Fitting a helical minibinder to an ArsR family regulator

A surface of methionines, leucines and cysteines, interspersed with glutamines and charged groups, poses a double chemical problem. A binder has to cover the greasy side chains while leaving the polar ones with either water or a hydrogen-bonding partner. Here that surface belongs to a bacterial transcriptional regulator of the ArsR family, and the binder is an 84-residue helical miniprotein.

The target sequence: MTEQEAVEFGKAVGDLTRQRILRFCCCTPKSVGDIAKQVEVRQPTASHHLAILEKAKLVERDQHGKVVYYQVNQERMANCCGALMMNLAPEDSTTQAFQAHCCEC

The starting binder: SKDEEELKILLNLAQVLLILRNPKTVKMLVKMALNVLIKFAKKTGNKKLLKKFKKIRKKNKKAPAKEARKYLRQIIKVIEKAKN

All structures here are predicted, and every verdict on binding is computed from them rather than measured.

At the start, the binder's first helix lays L13, V16, L17 and I19 against the target, while N12 hydrogen bonds to target Q19. A loop carrying L20 and R21 leads into the second helix, where L29, M32 and V36 gather around target M85. Each trial makes one or more swaps in the template, meaning the best design so far. Swaps always name binder positions.

Problem: What happens when M28T+K31S puts short hydroxyl side chains on the second helix?

Solution: Predicted affinity holds about level, and the template stays. Binder M28 rests against target F98 and H101, whereas threonine reaches only F98. Position 31 just grazes target T94 either way, and binder M32 picks up target T95. The contact with H101 appears dispensable, or at least replaceable.

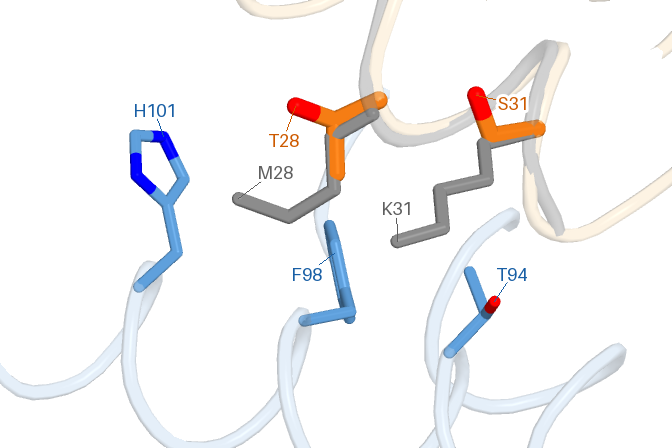
M28T+K31S, with old side chains in gray, new ones in orange, and target T94, F98 and H101 in blue. Each close-up shows one of several predicted models, with close polar atoms joined by dashes; the text follows the consensus of the predictions, so the two can differ.

Problem: How does the extra hydrophobic bulk of I19F+A33L fare?

Solution: It makes a better predicted binder, which becomes the template. On the first helix, F19 keeps isoleucine's contacts with target L22 and R23 and the backbone hydrogen bond to Q74, while trading V72 and M77 for Q19. Binder V16 now meets target M77. On the second helix, L33 settles against target M85, which alanine hardly reaches. Either swap could help by covering more nonpolar surface, and their effects cannot be separated.

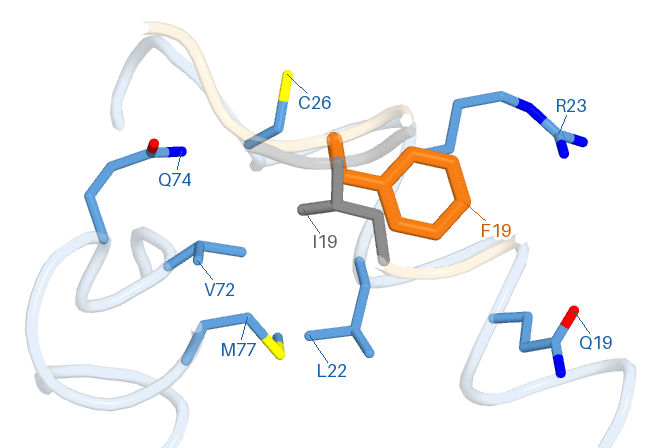
I19F among target Q19, L22, R23, Q74 and M77.

Problem: What does Q15Y+R21Q+M32I do across the first helix, loop and second helix?

Solution: Predicted affinity falls, so these swaps are dropped. Y15 remains at the fringe of target Q19, and Q21 preserves arginine's contacts with target C27 and Q74. I32 holds target M85 and T94 but loses G82, although binder L10 gains target L88. Flexible methionine may fit over the glycine better than branched isoleucine, but the other swaps could also contribute.

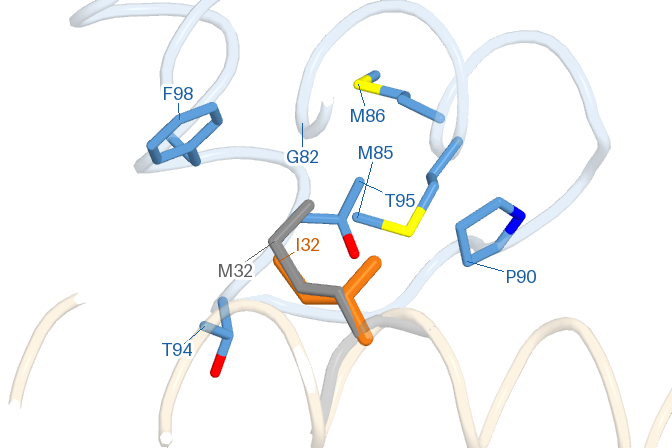
M32I beside target G82, M85, T94 and F98.

Problem: Does V16I+K83L, on the first and fourth helices, make a difference?

Solution: The variant is a far poorer predicted binder and is set aside. Binder V16 sits against target V13 and M77, and isoleucine keeps both while adding C81. Position 83 has no lasting contact with the target as either residue. Crowding at position 16 is therefore a plausible cause, though an indirect effect of K83L is possible. An added contact need not mean a better fit.

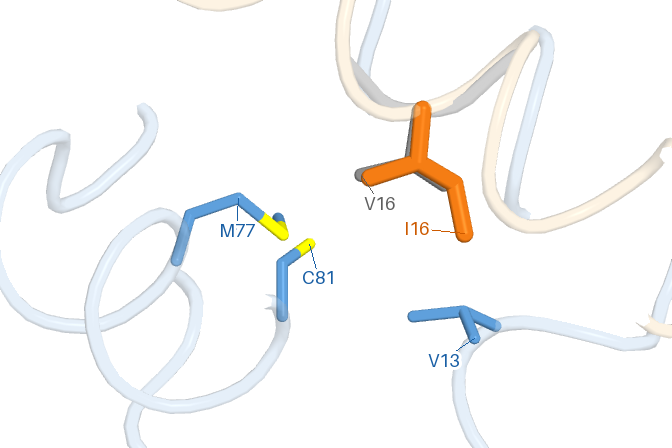
V16I with target V13, M77 and C81.

Problem: What comes of redistributing polar and greasy side chains with Q15L+L29Q+K39I?

Solution: Predicted affinity falls steeply, leaving the template unchanged. On the second helix, L29 touches target A78, M85 and F98. Glutamine hydrogen bonds to the A78 backbone but loses F98, and binder F19 also loses target Q19. Position 15 still skims target Q19, and position 39 still leans on target A89. The new bond may not repay the cost of taking an amide out of water, though L29Q is not tested alone.

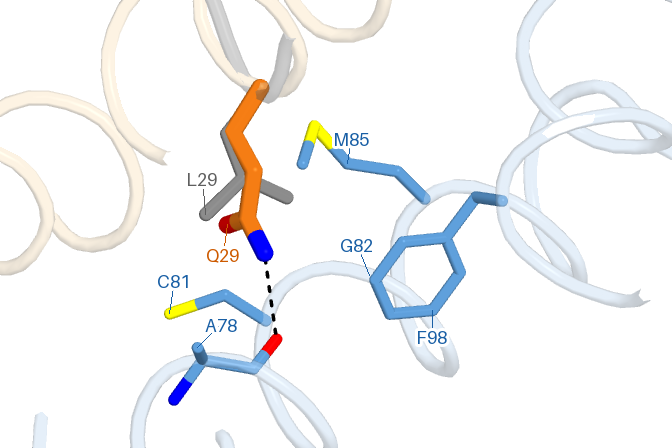
L29Q near target A78, M85 and F98.

Problem: Does the loop distinguish between positive side chains in R21K?

Solution: Predicted affinity hardly moves, and the template keeps arginine. Lysine lies against target C27 and Q74 just as arginine does. The hydrogen bond to Q74 comes from the binder's backbone, which probably explains why it survives the exchange.

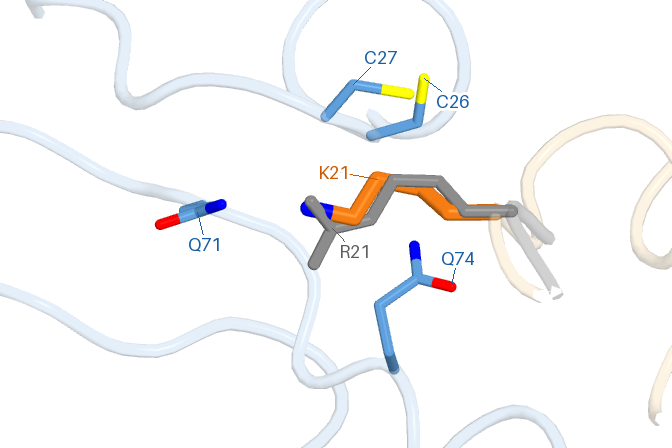
R21K alongside target C26, C27, Q71 and Q74.

Problem: How does the interface respond to the larger side chains of V16R+L29W?

Solution: The pair is expected to hurt badly and is discarded. In the template, V16 meets target V13 and M77, while L29 meets target A78, M85 and F98. The variant cannot be placed reliably on the target, so its contacts are unknown. A long charged chain and a broad ring could each be hard to house in these nonpolar spots.

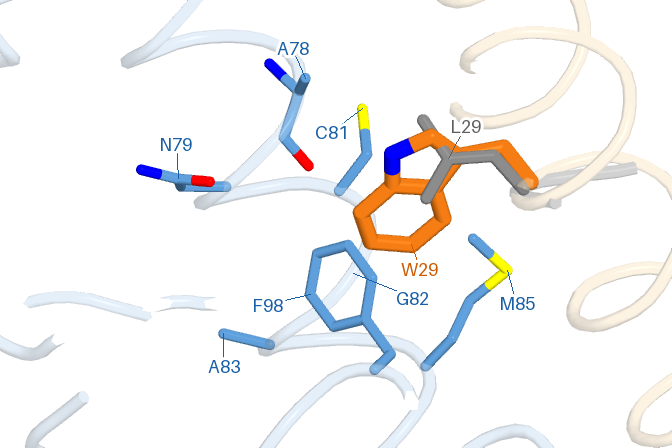
L29W overlaid on the template's pose, near target A78, G82, M85 and F98.

Problem: What does shortening an amide on the first helix with Q15N do?

Solution: The result is a comparable predicted binder, and the template stands. Glutamine and asparagine both only brush target Q19, so there seems to be little interaction to lose.

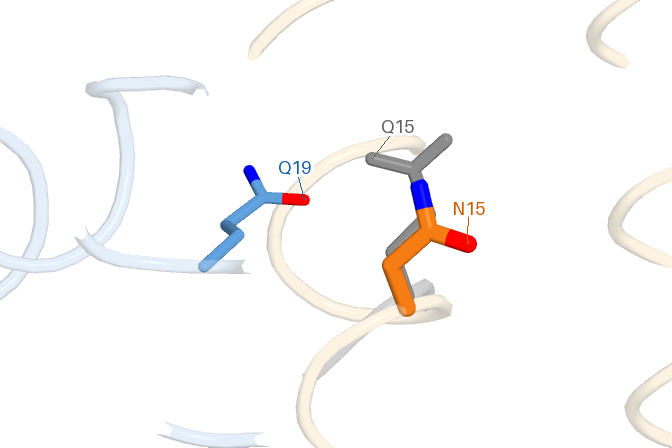
Q15N next to target Q19.

Problem: What follows when V16F+N35H puts a ring on each of the first two helices?

Solution: Predicted affinity drops sharply, and neither swap is kept. F16 retains target V13 and reaches F9, Q19 and C81, but leaves M77. Binder N12 loses its hydrogen bond to target Q19, and binder F19 loses touch with the same residue. H35 bonds to target D92, where the template's asparagine has no stable contact. The likeliest reading is that bulk at position 16 disturbs its neighbours.

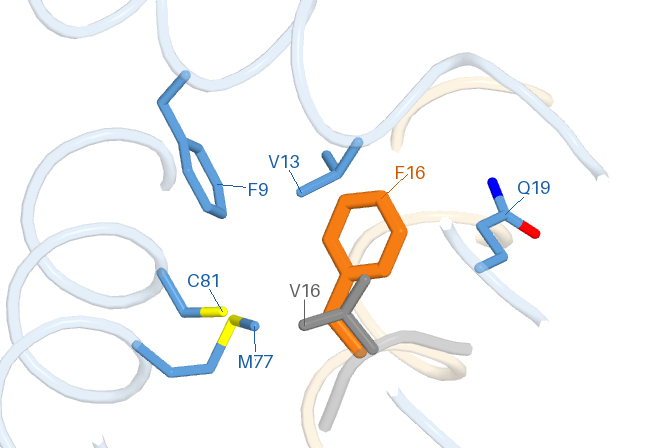
V16F among target F9, V13, Q19, M77 and C81.

Problem: How do the beta-branched residues of N12V+L13I suit the first helix?

Solution: Predicted binding is essentially unchanged, so the template remains. V12 exchanges the hydrogen bond to target Q19 for packing against target V13. I13 keeps leucine's contacts with target C81 and L84 and adds M85. Binder I9 and L10 gain target L84 and L88 respectively, and binder Q15 now bonds to Q19, which may offset the lost bond.

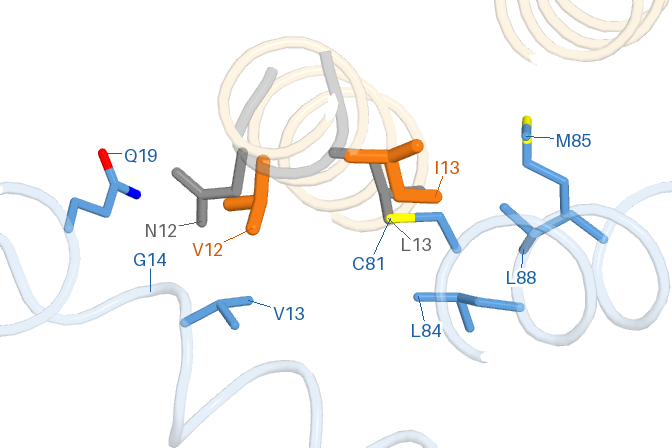
N12V+L13I with target V13, Q19, C81, L84 and M85.

Problem: What is the effect of E6W+V16F+R21N on the first helix and loop?

Solution: This is a much poorer predicted binder, and it goes no further. Position 6 finds no steady partner before or after. N21 keeps target Q74 but loses C27. F16 again gives up target M77 while gaining F9 and C81, and again the bond from binder N12 to target Q19 disappears. The same disruption with different companion swaps strengthens the case against bulk at position 16.

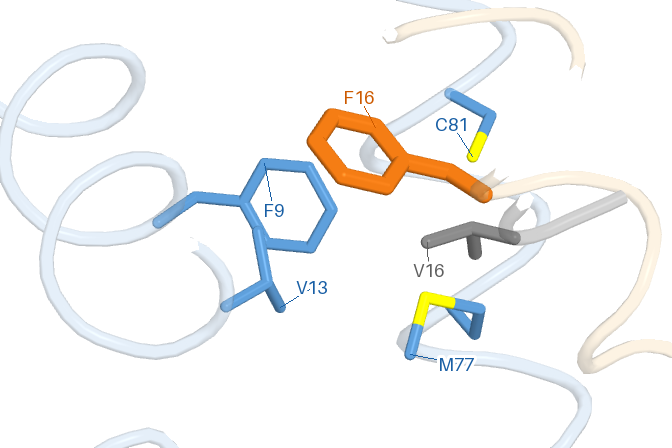
V16F beside target F9, V13, M77 and C81.

Problem: What happens when L13V trims a carbon from the first helix?

Solution: Predicted affinity rises, and this becomes the template. The binder's new valine keeps target C81 and trades L84 for M85, while binder L10 gains target L88. The credit belongs to this lone swap. A smaller side chain may let the helix seat more comfortably, but the isoleucine variant gains M85 and L88 too without improving, so contacts alone do not explain it.

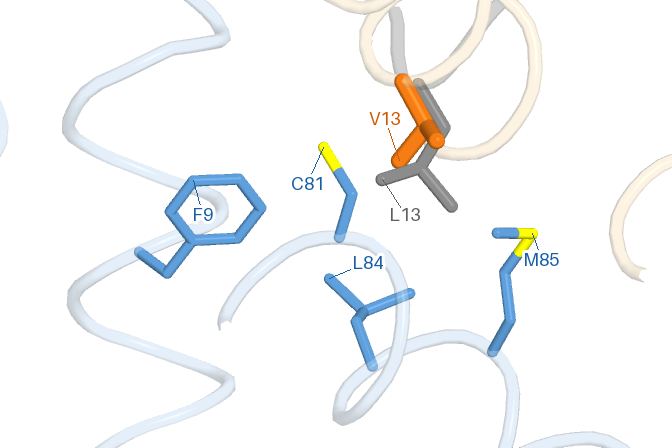
L13V with target F9, C81, L84 and M85.

Problem: How does V13D+L29V fare, with an acid on the first helix and a shorter side chain on the second?

Solution: Predicted affinity plunges, and the template is retained. Before the swaps, binder V13 touches target C81 and M85, and L29 touches target A78 and M85. Afterwards, no trustworthy arrangement of the complex emerges. Burying a carboxylate is generally costly, and valine at position 29 may leave a gap, but both explanations are inferences.

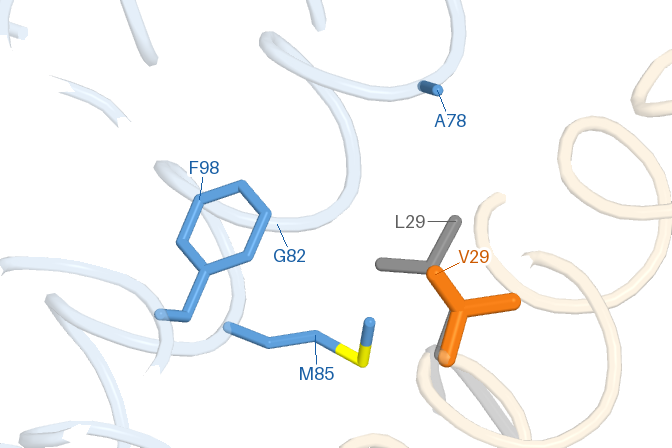
L29V superimposed on the template's pose, with target A78, G82, M85 and F98.

Problem: What do the closely related residues of I9L+N12D+R21K bring to the first helix and loop?

Solution: Together they are expected to help, and all three enter the template. Each preserves its partners: L9 lies on target L84, D12 hydrogen bonds to target Q19, and K21 holds target C27 and Q74. The new feature is a hydrogen bond from binder K8 to the backbone of target G14. Charged aspartate may also accept glutamine's hydrogen bond more strongly than asparagine does. R21K alone is neutral in an earlier template, which hints at the other swaps without singling one out.

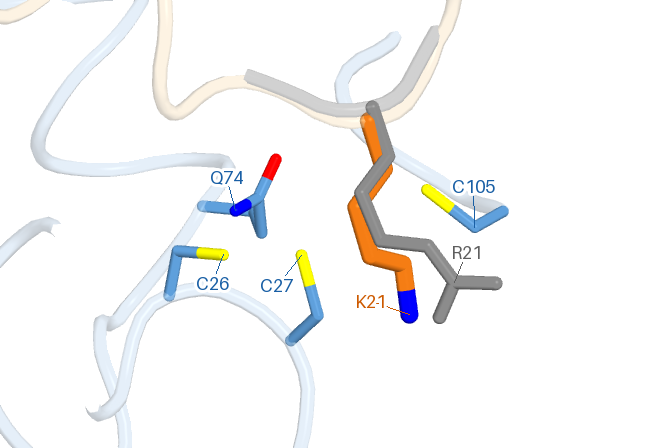
R21K near target C26, C27, Q74 and C105.

Problem: Does removing a charge early in the first helix with E6V matter?

Solution: Predicted affinity stays about where it is, and so does the template. Glutamate makes only glancing contact with target L88, and valine has no consistent partner, suggesting that this position lies outside the working interface.

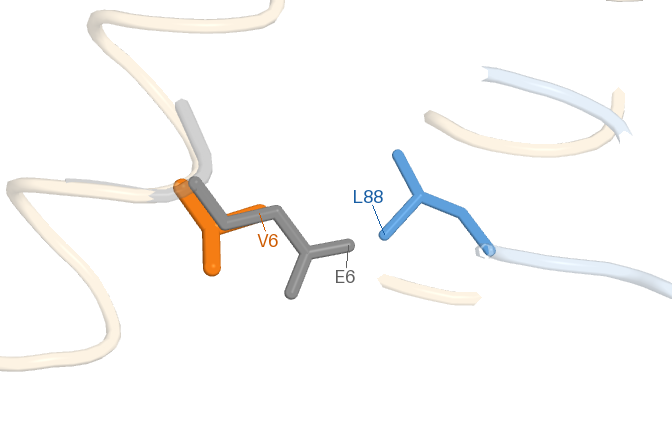
E6V and target L88.

Problem: What results when F19M+K39E removes a ring from the first helix and reverses a charge on the second?

Solution: The variant is a poorer predicted binder and is not adopted. M19 keeps phenylalanine's contacts with target Q19, L22, R23 and Q74, while binder V13 and V16 gain target M85 and C81 respectively. In this template, K39 hydrogen bonds to the backbone of target L88 and forms a salt bridge with target E91. Glutamate loses both and may be repelled by E91. That is the more visible explanation, though losing the ring could matter too.

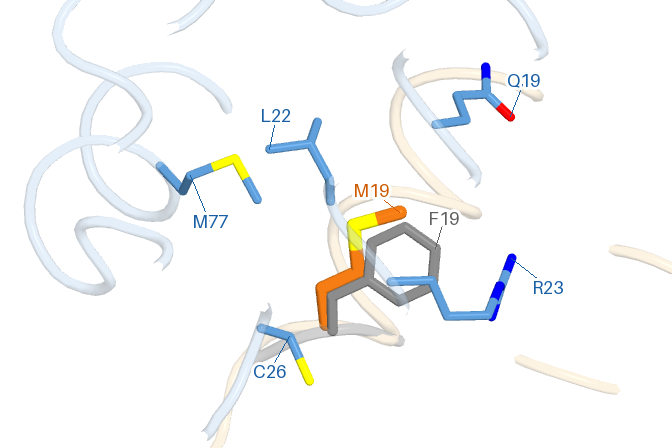
F19M among target Q19, L22, R23, C26 and M77.

The best design overall comes from trial 14 and carries I9L+N12D+L13V+I19F+R21K+A33L. It is a far better predicted binder than the start, with a confidently modelled interface.

Its sequence: SKDEEELKLLLDVAQVLLFLKNPKTVKMLVKMLLNVLIKFAKKTGNKKLLKKFKKIRKKNKKAPAKEARKYLRQIIKVIEKAKN

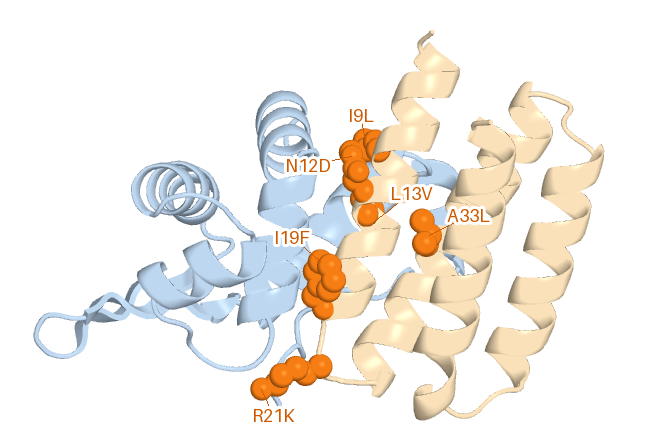
The whole final complex, with the target in pale blue, the binder in pale orange, and side chains that differ from the start as orange spheres.

Against this target, the predictions favor a hydrophobic face with carefully sized side chains. On the binder's first helix, that means small valines at 13 and 16, facing target C81, V13 and M77, with leucines at 9 and 17 and at 20 in the loop. On the second helix, L29, M32, L33 and V36 surround target M85. Extra bulk is favored as phenylalanine at 19 and leucine at 33, at least in combination.

Around that face, the favored design has polar links from binder K8 to the backbone of target G14, from D12 to target Q19, and from K39 to target L88 and E91. The binder's backbone at 19 and 21 bonds to target Q74, and either lysine or arginine serves at 21. Positions 6 and 15 tolerate the single swaps tried. Although the evidence comes from combined swaps, the predictions argue against anything larger than valine at 16, an acid at 13 or 39, and replacing the leucine at 29.